Q: A phenylalanine on a loop marks one edge of a site on this target, an Xcc1710-like domain-containing protein from Comamonadaceae.

The target sequence: MKLQADTPQPTSIIAYGEGWLQLPEHRYEQSVLLTSDGEHHVWACSSFEALTQQQMADLAVVARSAQVVLLGSGKRTRFPPAAWLRPFMAMQVGLESMDTAAACRTFNVLAGEGRKVVAALIVER

The starting minibinder: GIFSAFRSFLKKMKKLAKSEEAKRRVEIAEKILEANEKYGEPDDPDEQEGYRNFAQRVYFRVFN

Predicted complex (target, then binder):
Amino acid sequence: MKLQADTPQPTSIIAYGEGWLQLPEHRYEQSVLLTSDGEHHVWACSSFEALTQQQMADLAVVARSAQVVLLGSGKRTRFPPAAWLRPFMAMQVGLESMDTAAACRTFNVLAGEGRKVVAALIVER
Amino acid sequence: GIFSAFRSFLKKMKKLAKSEEAKRRVEIAEKILEANEKYGEPDDPDEQEGYRNFAQRVYFRVFN
Repeated sequence: MKLQADTPQPTSIIAYGEGWLQLPEHRYEQSVLLTSDGEHHVWACSSFEALTQQQMADLAVVARSAQVVLLGSGKRTRFPPAAWLRPFMAMQVGLESMDTAAACRTFNVLAGEGRKVVAALIVER
Repeated sequence: GIFSAFRSFLKKMKKLAKSEEAKRRVEIAEKILEANEKYGEPDDPDEQEGYRNFAQRVYFRVFN
């Protein structure tokens, strides 16, 4: 599905589909950590079932200055165990979990407003 | 539906938010709703629970 933004930004997610995600100059066929500042790289989380408590703790540290962190849980909405969210609460960072399609849409809207957002997007085959 | 309930909740929280962080949380929640509302009312119980969780986190920030 192609996403439509009012004004294309370097950080905009242009399109996504089953097993892939397209940024302006990079196609990911695996999970991605993406920031509103334009940074992105492979995120070593191949599926929601493979997500670990340590990965969530590491994400909280990476995203401690963000206004919100989006966890894209893959093909459908799923939530990590509540105990795994404790580092986010301790750092007063908001974490919101949603399926990856919703996370992509939400990232574009929030980042397009100039908000500091980190998106950890699970891309499942 | 869930979007209508969430929107009504956010209107109330916007009036009650006093701190800058609480106001920011309400604004972000409003944008999450905006980003997703035109893609259809959630039928998935887990997605519906997601909006209830958003509401709980906003409530916590407004009152704490």

How do they meet?

A: The structures are computed rather than measured, so every effect on binding is a prediction. The binder has 64 residues, and any higher number belongs to the target. Binder helix 2 lies along the target helix bearing Arg105, Thr106 and Val109, while helix 3 reaches Glu96 and that phenylalanine, Phe79. Each candidate is compared with the template, the best design so far.

Q: What does Y39D + D46M do?

A: It ranks lower. Asp39 trades the tyrosine's packing against target Met1 and Arg105 for a salt bridge to Arg105. Met46 reaches Phe79 but gives up a salt bridge to Arg76. The binder also shifts, parting Glu27 from Arg115, so the cause is hard to place.

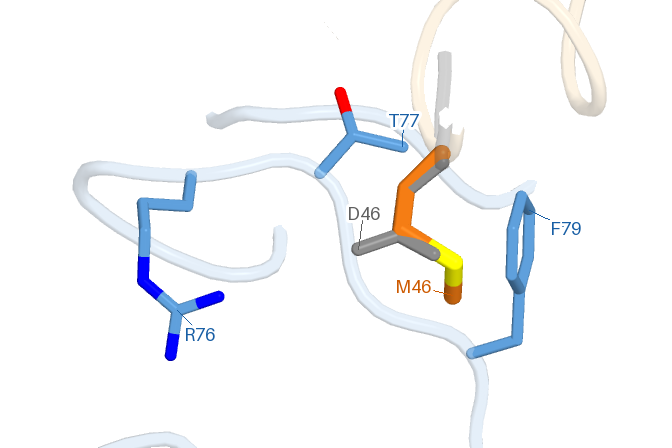
D46M beside target Arg76, Thr77 and Phe79, with the old side chain gray, the new one orange and target residues blue. Only one of the repeated predictions is pictured each time, with dashes for its possible hydrogen bonds; the description keeps to bonds found in a majority of the models.

Q: And G50M + N53R, in helix 3?

A: That is predicted to bind better and becomes the template. Gly50 and Asn53 only graze Phe79, whereas Met50 nestles among Thr77, Phe79 and Met98, and Arg53 lies against Phe79. Covering this greasy patch probably helps, though neither substitution is tested alone.

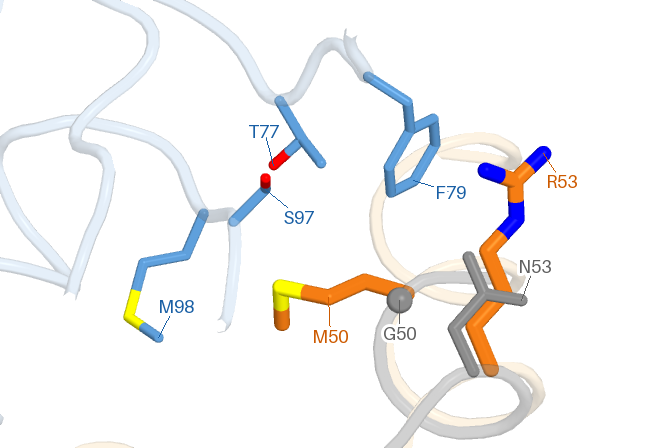
G50M + N53R with target Thr77, Phe79 and Met98.

Q: What about another methionine, E47M?

A: It is a predicted loss. Met47 removes a negative charge near the target's Asp99 and touches Thr77 and Met98, which looks favorable. However, helix 2 loses contacts with Ala102, Arg105 and Val109, and that may cost more.

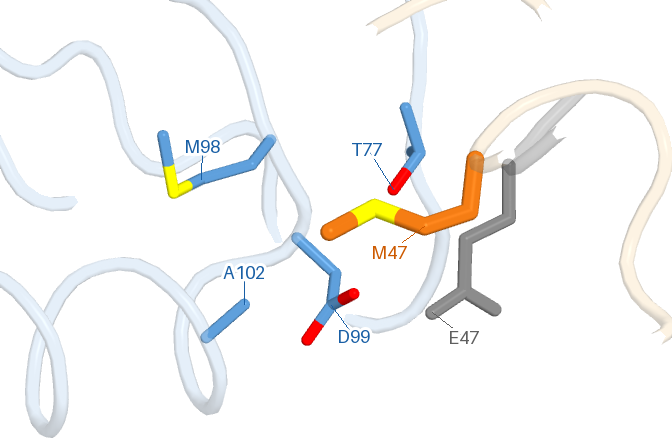
E47M with target Thr77, Met98 and Asp99.

Q: How does I32N + A35K fare in helix 2?

A: It ranks far lower, with no reliable placement on the target. In the template, Ile32 brushes Glu96 and Thr106, and Ala35 sits against Arg105 and Val109. A long, positive lysine could crowd and repel Arg105, though the polar Asn32 may contribute.

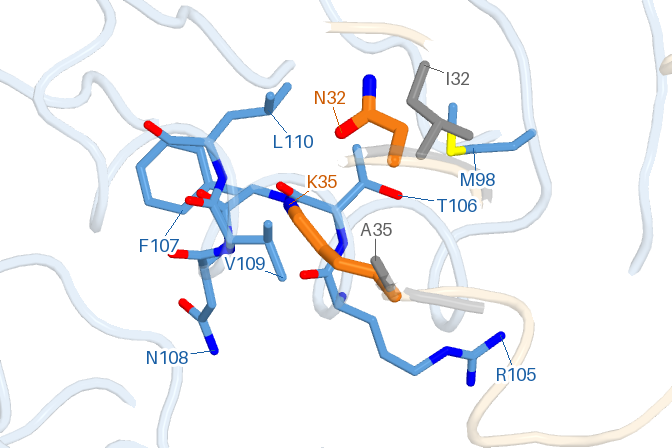
I32N + A35K laid onto the template's pose, near target Arg105, Thr106 and Val109.

Q: What happens with E49Y?

A: It is expected to be a weaker binder. Tyr49 contacts Phe79 as the glutamate does, but the binder's Arg53 loses its contact there. The two may compete for the same ring.

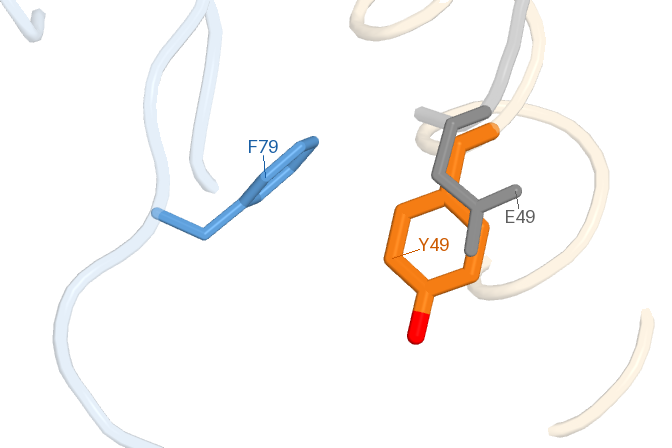
E49Y beside target Phe79.

Q: And N36L?

A: A large predicted loss. The binder's Asn36 hydrogen-bonds to Arg105 and Thr106 while resting against Ala102. Leucine is similar in size and keeps the Ala102 contact, but its side chain cannot form those bonds, which likely explains the drop.

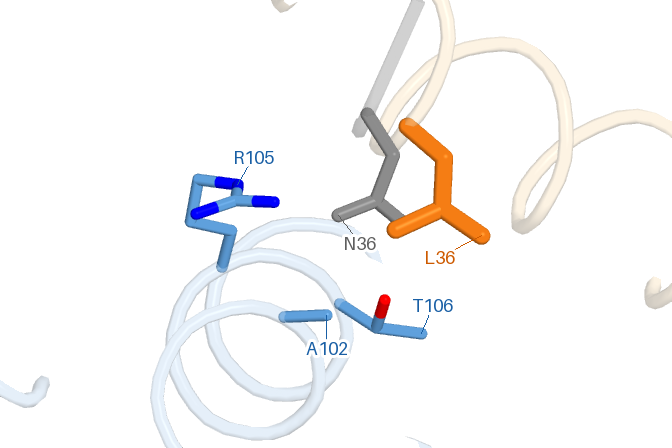
N36L with target Ala102, Arg105 and Thr106.

Q: What does A35Q do?

A: It is predicted to bind far worse, and no convincing complex emerges. The space that the alanine's methyl group occupies against Arg105 and Val109 seems too tight for glutamine.

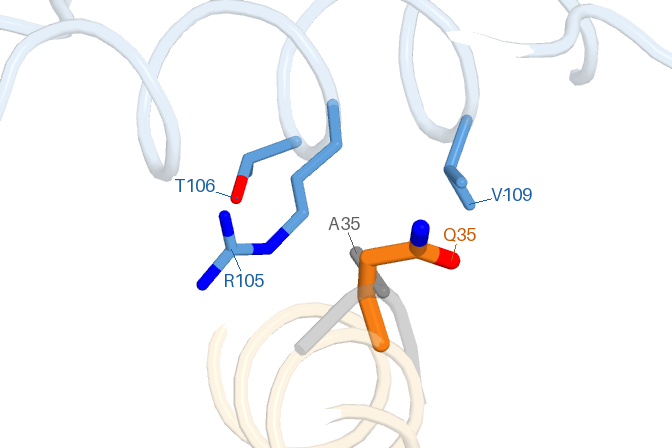
A35Q with target Arg105, Thr106 and Val109.

Q: And the combination A35Q + R57H?

A: It also ranks far lower, again without a dependable pose. It replaces Arg57, the salt-bridge partner of target Glu96, but A35Q alone already does comparable damage, so the histidine's effect is unknown.

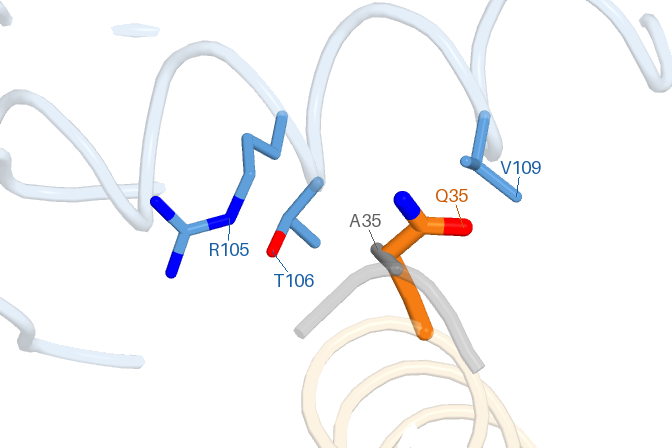
A35Q from this pair, with target Arg105, Thr106 and Val109.

Q: How about N36Y?

A: This is expected to be a much weaker binder, and its position on the target is uncertain. Tyrosine can hydrogen-bond, but its ring is probably too bulky to reproduce the asparagine's links to Arg105 and Thr106.

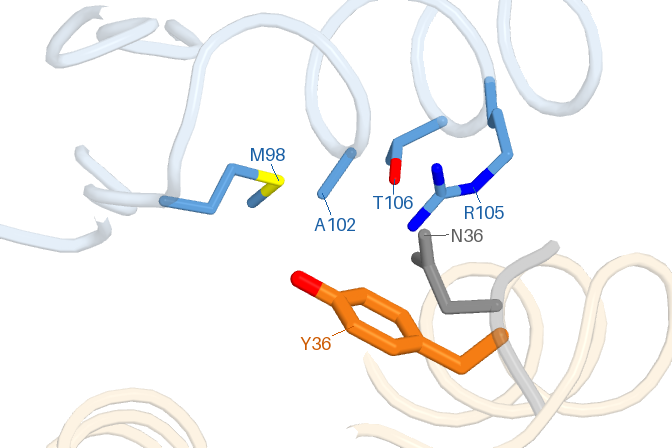
N36Y with target Met98, Ala102, Arg105 and Thr106.

Q: What comes of I28Q?

A: It ranks far lower. The binder's Ile28 fits among Val68, Leu110 and Arg115. Glutamine still touches the first two but loses Arg115, and the neighboring Glu27 loses its salt bridge to that arginine. A polar amide presumably suits this hydrophobic spot poorly.

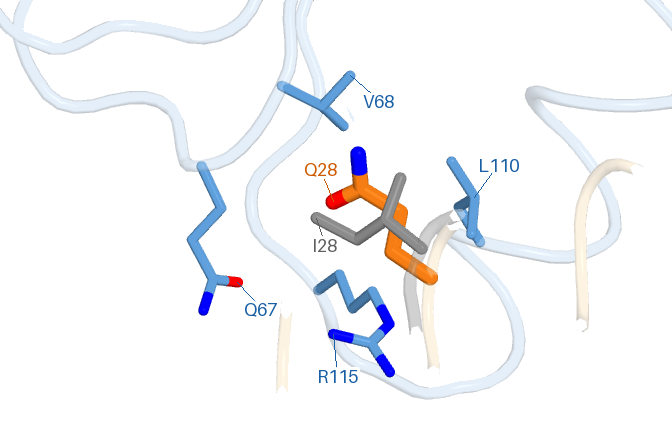
I28Q with target Val68, Leu110 and Arg115.

Q: And R25Q + E27L?

A: The predicted loss is large. Position 25 makes only glancing contact before and after, whereas Leu27 forfeits the salt bridge and scarcely reaches Arg115. That missing charge pair is the likelier cause, although it is not isolated.

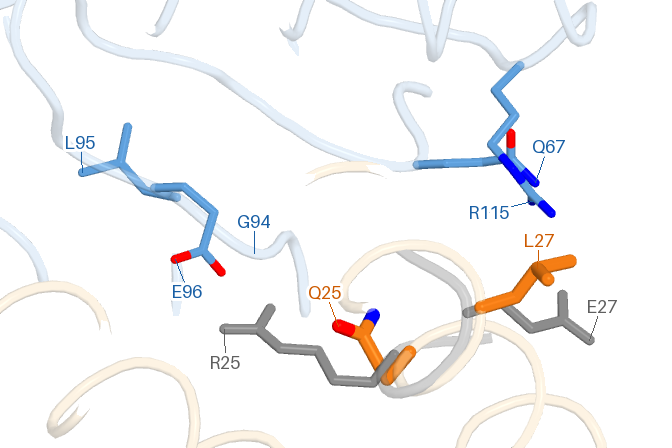
R25Q + E27L with target Gln67, Gly94 and Arg115.

Q: What about R25N + D46W?

A: It is predicted to bind worse. Asn25 gains a hydrogen bond to Arg115, and Trp46 adds Phe79 to the existing Thr77 contact. But the binder shifts, separating Glu27 from Arg115 and Lys31 from Val109 and Leu110, which may outweigh the additions.

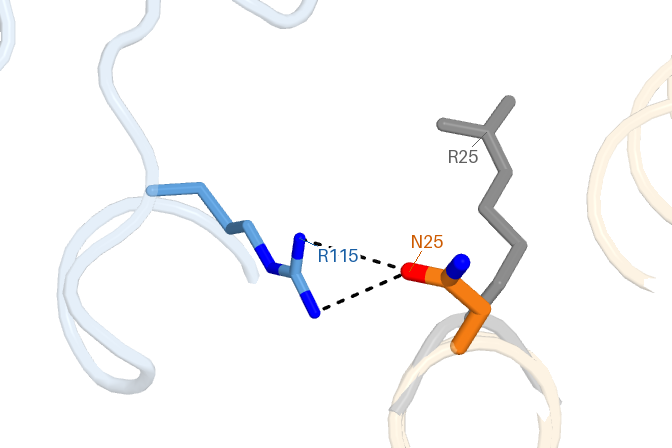
R25N near target Arg115, with the old binder laid onto the new pose.

Q: How does Q56E compare?

A: It ranks about the same, and the template stays. Neither side chain keeps a lasting contact with the target.

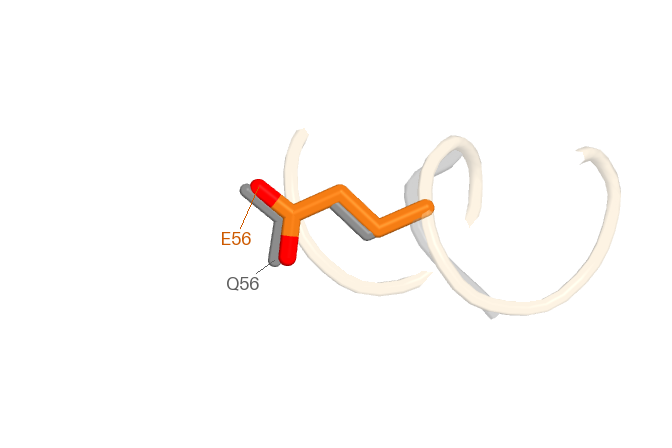
Q56E, with no target residue close enough to draw.

Q: And R24Y + G40Q?

A: This candidate ranks higher and is carried forward. Arg24 rests against Gln67, while Tyr24 also reaches Gln92 and Val93 and hydrogen-bonds to Gln67 and Arg115. Gln40, in a binder loop, just brushes Ala102, and Glu47 gains a hydrogen bond to Thr77. Either substitution could be responsible.

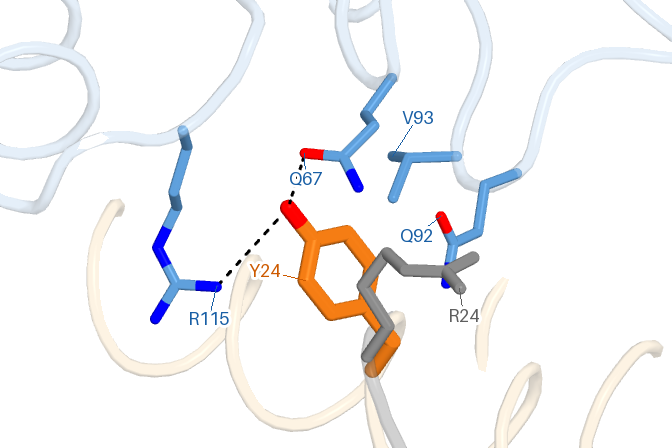
R24Y with target Gln67, Gln92, Val93 and Arg115.

Q: What do two arginines, Q40R + E49R, do?

A: They are predicted to make binding far worse. Arg40 forms a salt bridge with Asp99 but sits near the positive Arg105. Arg49 keeps touching Phe79, while Met50 loses that ring and Glu47 loses its bond to Thr77. Repulsion and disturbed packing may both count.

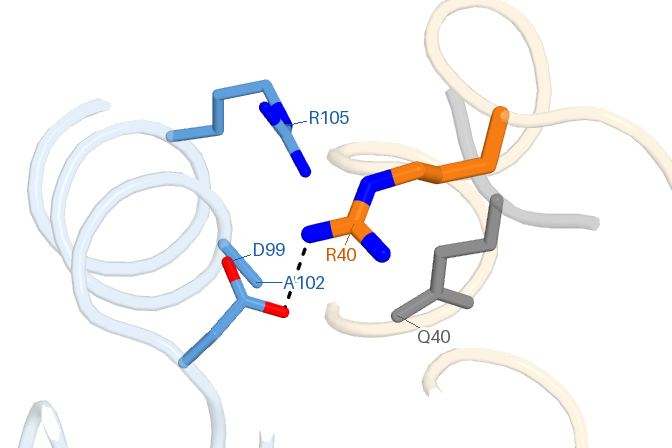
Q40R with target Asp99, Ala102 and Arg105.

Q: What about Y24T?

A: It is a predicted gain and becomes the template. Thr24 gives up the tyrosine's hydrogen bonds and only skims Gln67 and Arg115. Meanwhile, the binder's Arg25 moves its hydrogen bond from the backbone of Val93 to that of Gln67, Ile28 meets Gln67, and Ile32 meets Thr106. A smaller residue may let helix 2 settle better.

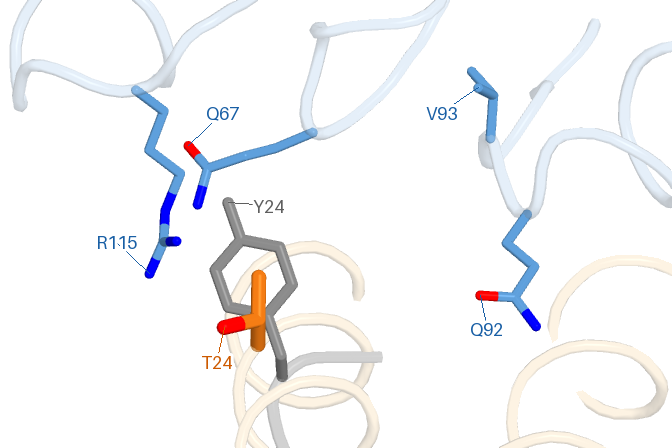
Y24T with target Gln67, Gln92, Val93 and Arg115.

Q: And K31N + I32K?

A: It ranks far lower, with no trustworthy bound arrangement. In the template, Lys31 stretches across Val109 and Leu110 to pair with Glu113, and Ile32 contacts Met98 and Thr106. Asparagine is probably too short for the first role, and lysine may bury a charge in the second.

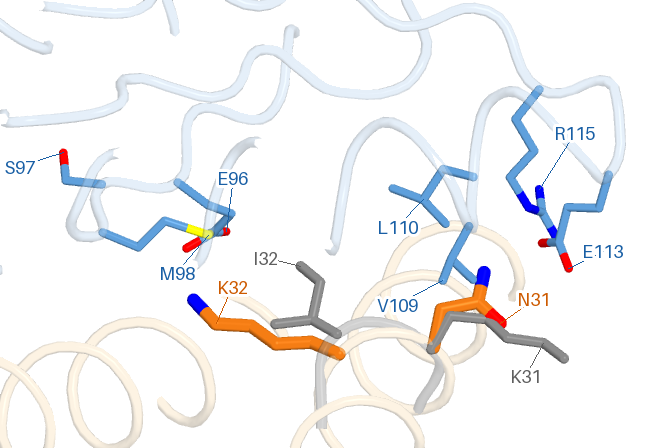
K31N + I32K laid onto the template's pose, near target Met98, Val109, Leu110 and Glu113.

Q: How does F54T fare?

A: It is expected to be a stronger binder, and it is kept. Phe54 simply leans on the target's Glu96, while Thr54 both touches it and hydrogen-bonds to it. A hydroxyl plausibly suits this acidic residue better than a ring does. The binder's Ile32 also swaps its Thr106 contact for Glu96.

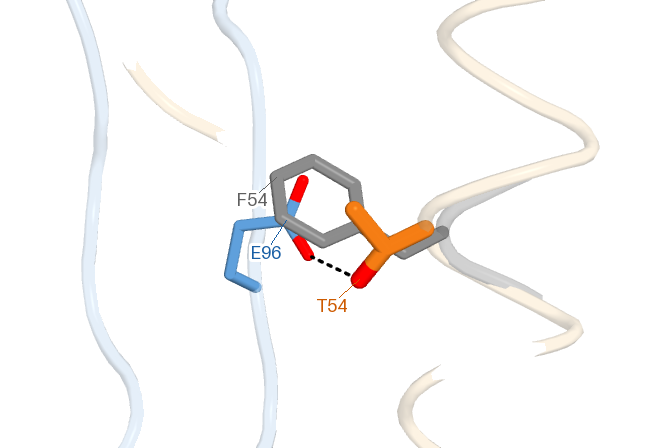
F54T beside target Glu96.

Q: Which design is best overall?

A: The one carrying R24T + G40Q + G50M + N53R + F54T, which is predicted to bind far better than the start, with a confidently modeled interface.

Its sequence: GIFSAFRSFLKKMKKLAKSEEAKTRVEIAEKILEANEKYQEPDDPDEQEMYRRTAQRVYFRVFN

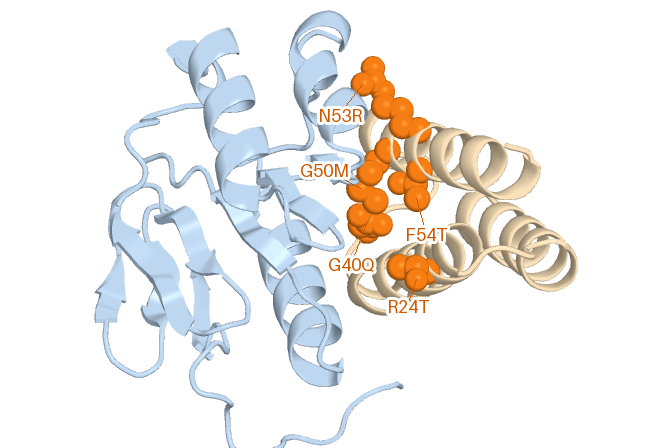
The final complex, with the target pale blue, the binder pale orange and side chains that differ from the start as orange spheres.

Q: So what does this target want from a binder?

A: On helix 2, the predictions favor a hydrophobic Ile28 against Val68 and Leu110, a tiny Ala35 against Arg105 and Val109, and Asn36 hydrogen-bonding to Arg105 and Thr106. Paired substitutions suggest also keeping the acidic Glu27 for Arg115, the long Lys31 and the nonpolar Ile32. At position 24, threonine is preferred to tyrosine.

On helix 3, they favor Met50 and Arg53 together around the target's Phe79, and a small hydrogen-bond donor at 54 joining Arg57 at Glu96.

They disfavor bulk at 35, leucine or tyrosine at 36, a polar amide at 28, and arginines at 40 and 49 together. New local contacts also tend to rank lower when they come at the expense of helix 2's fit or the packing around Phe79.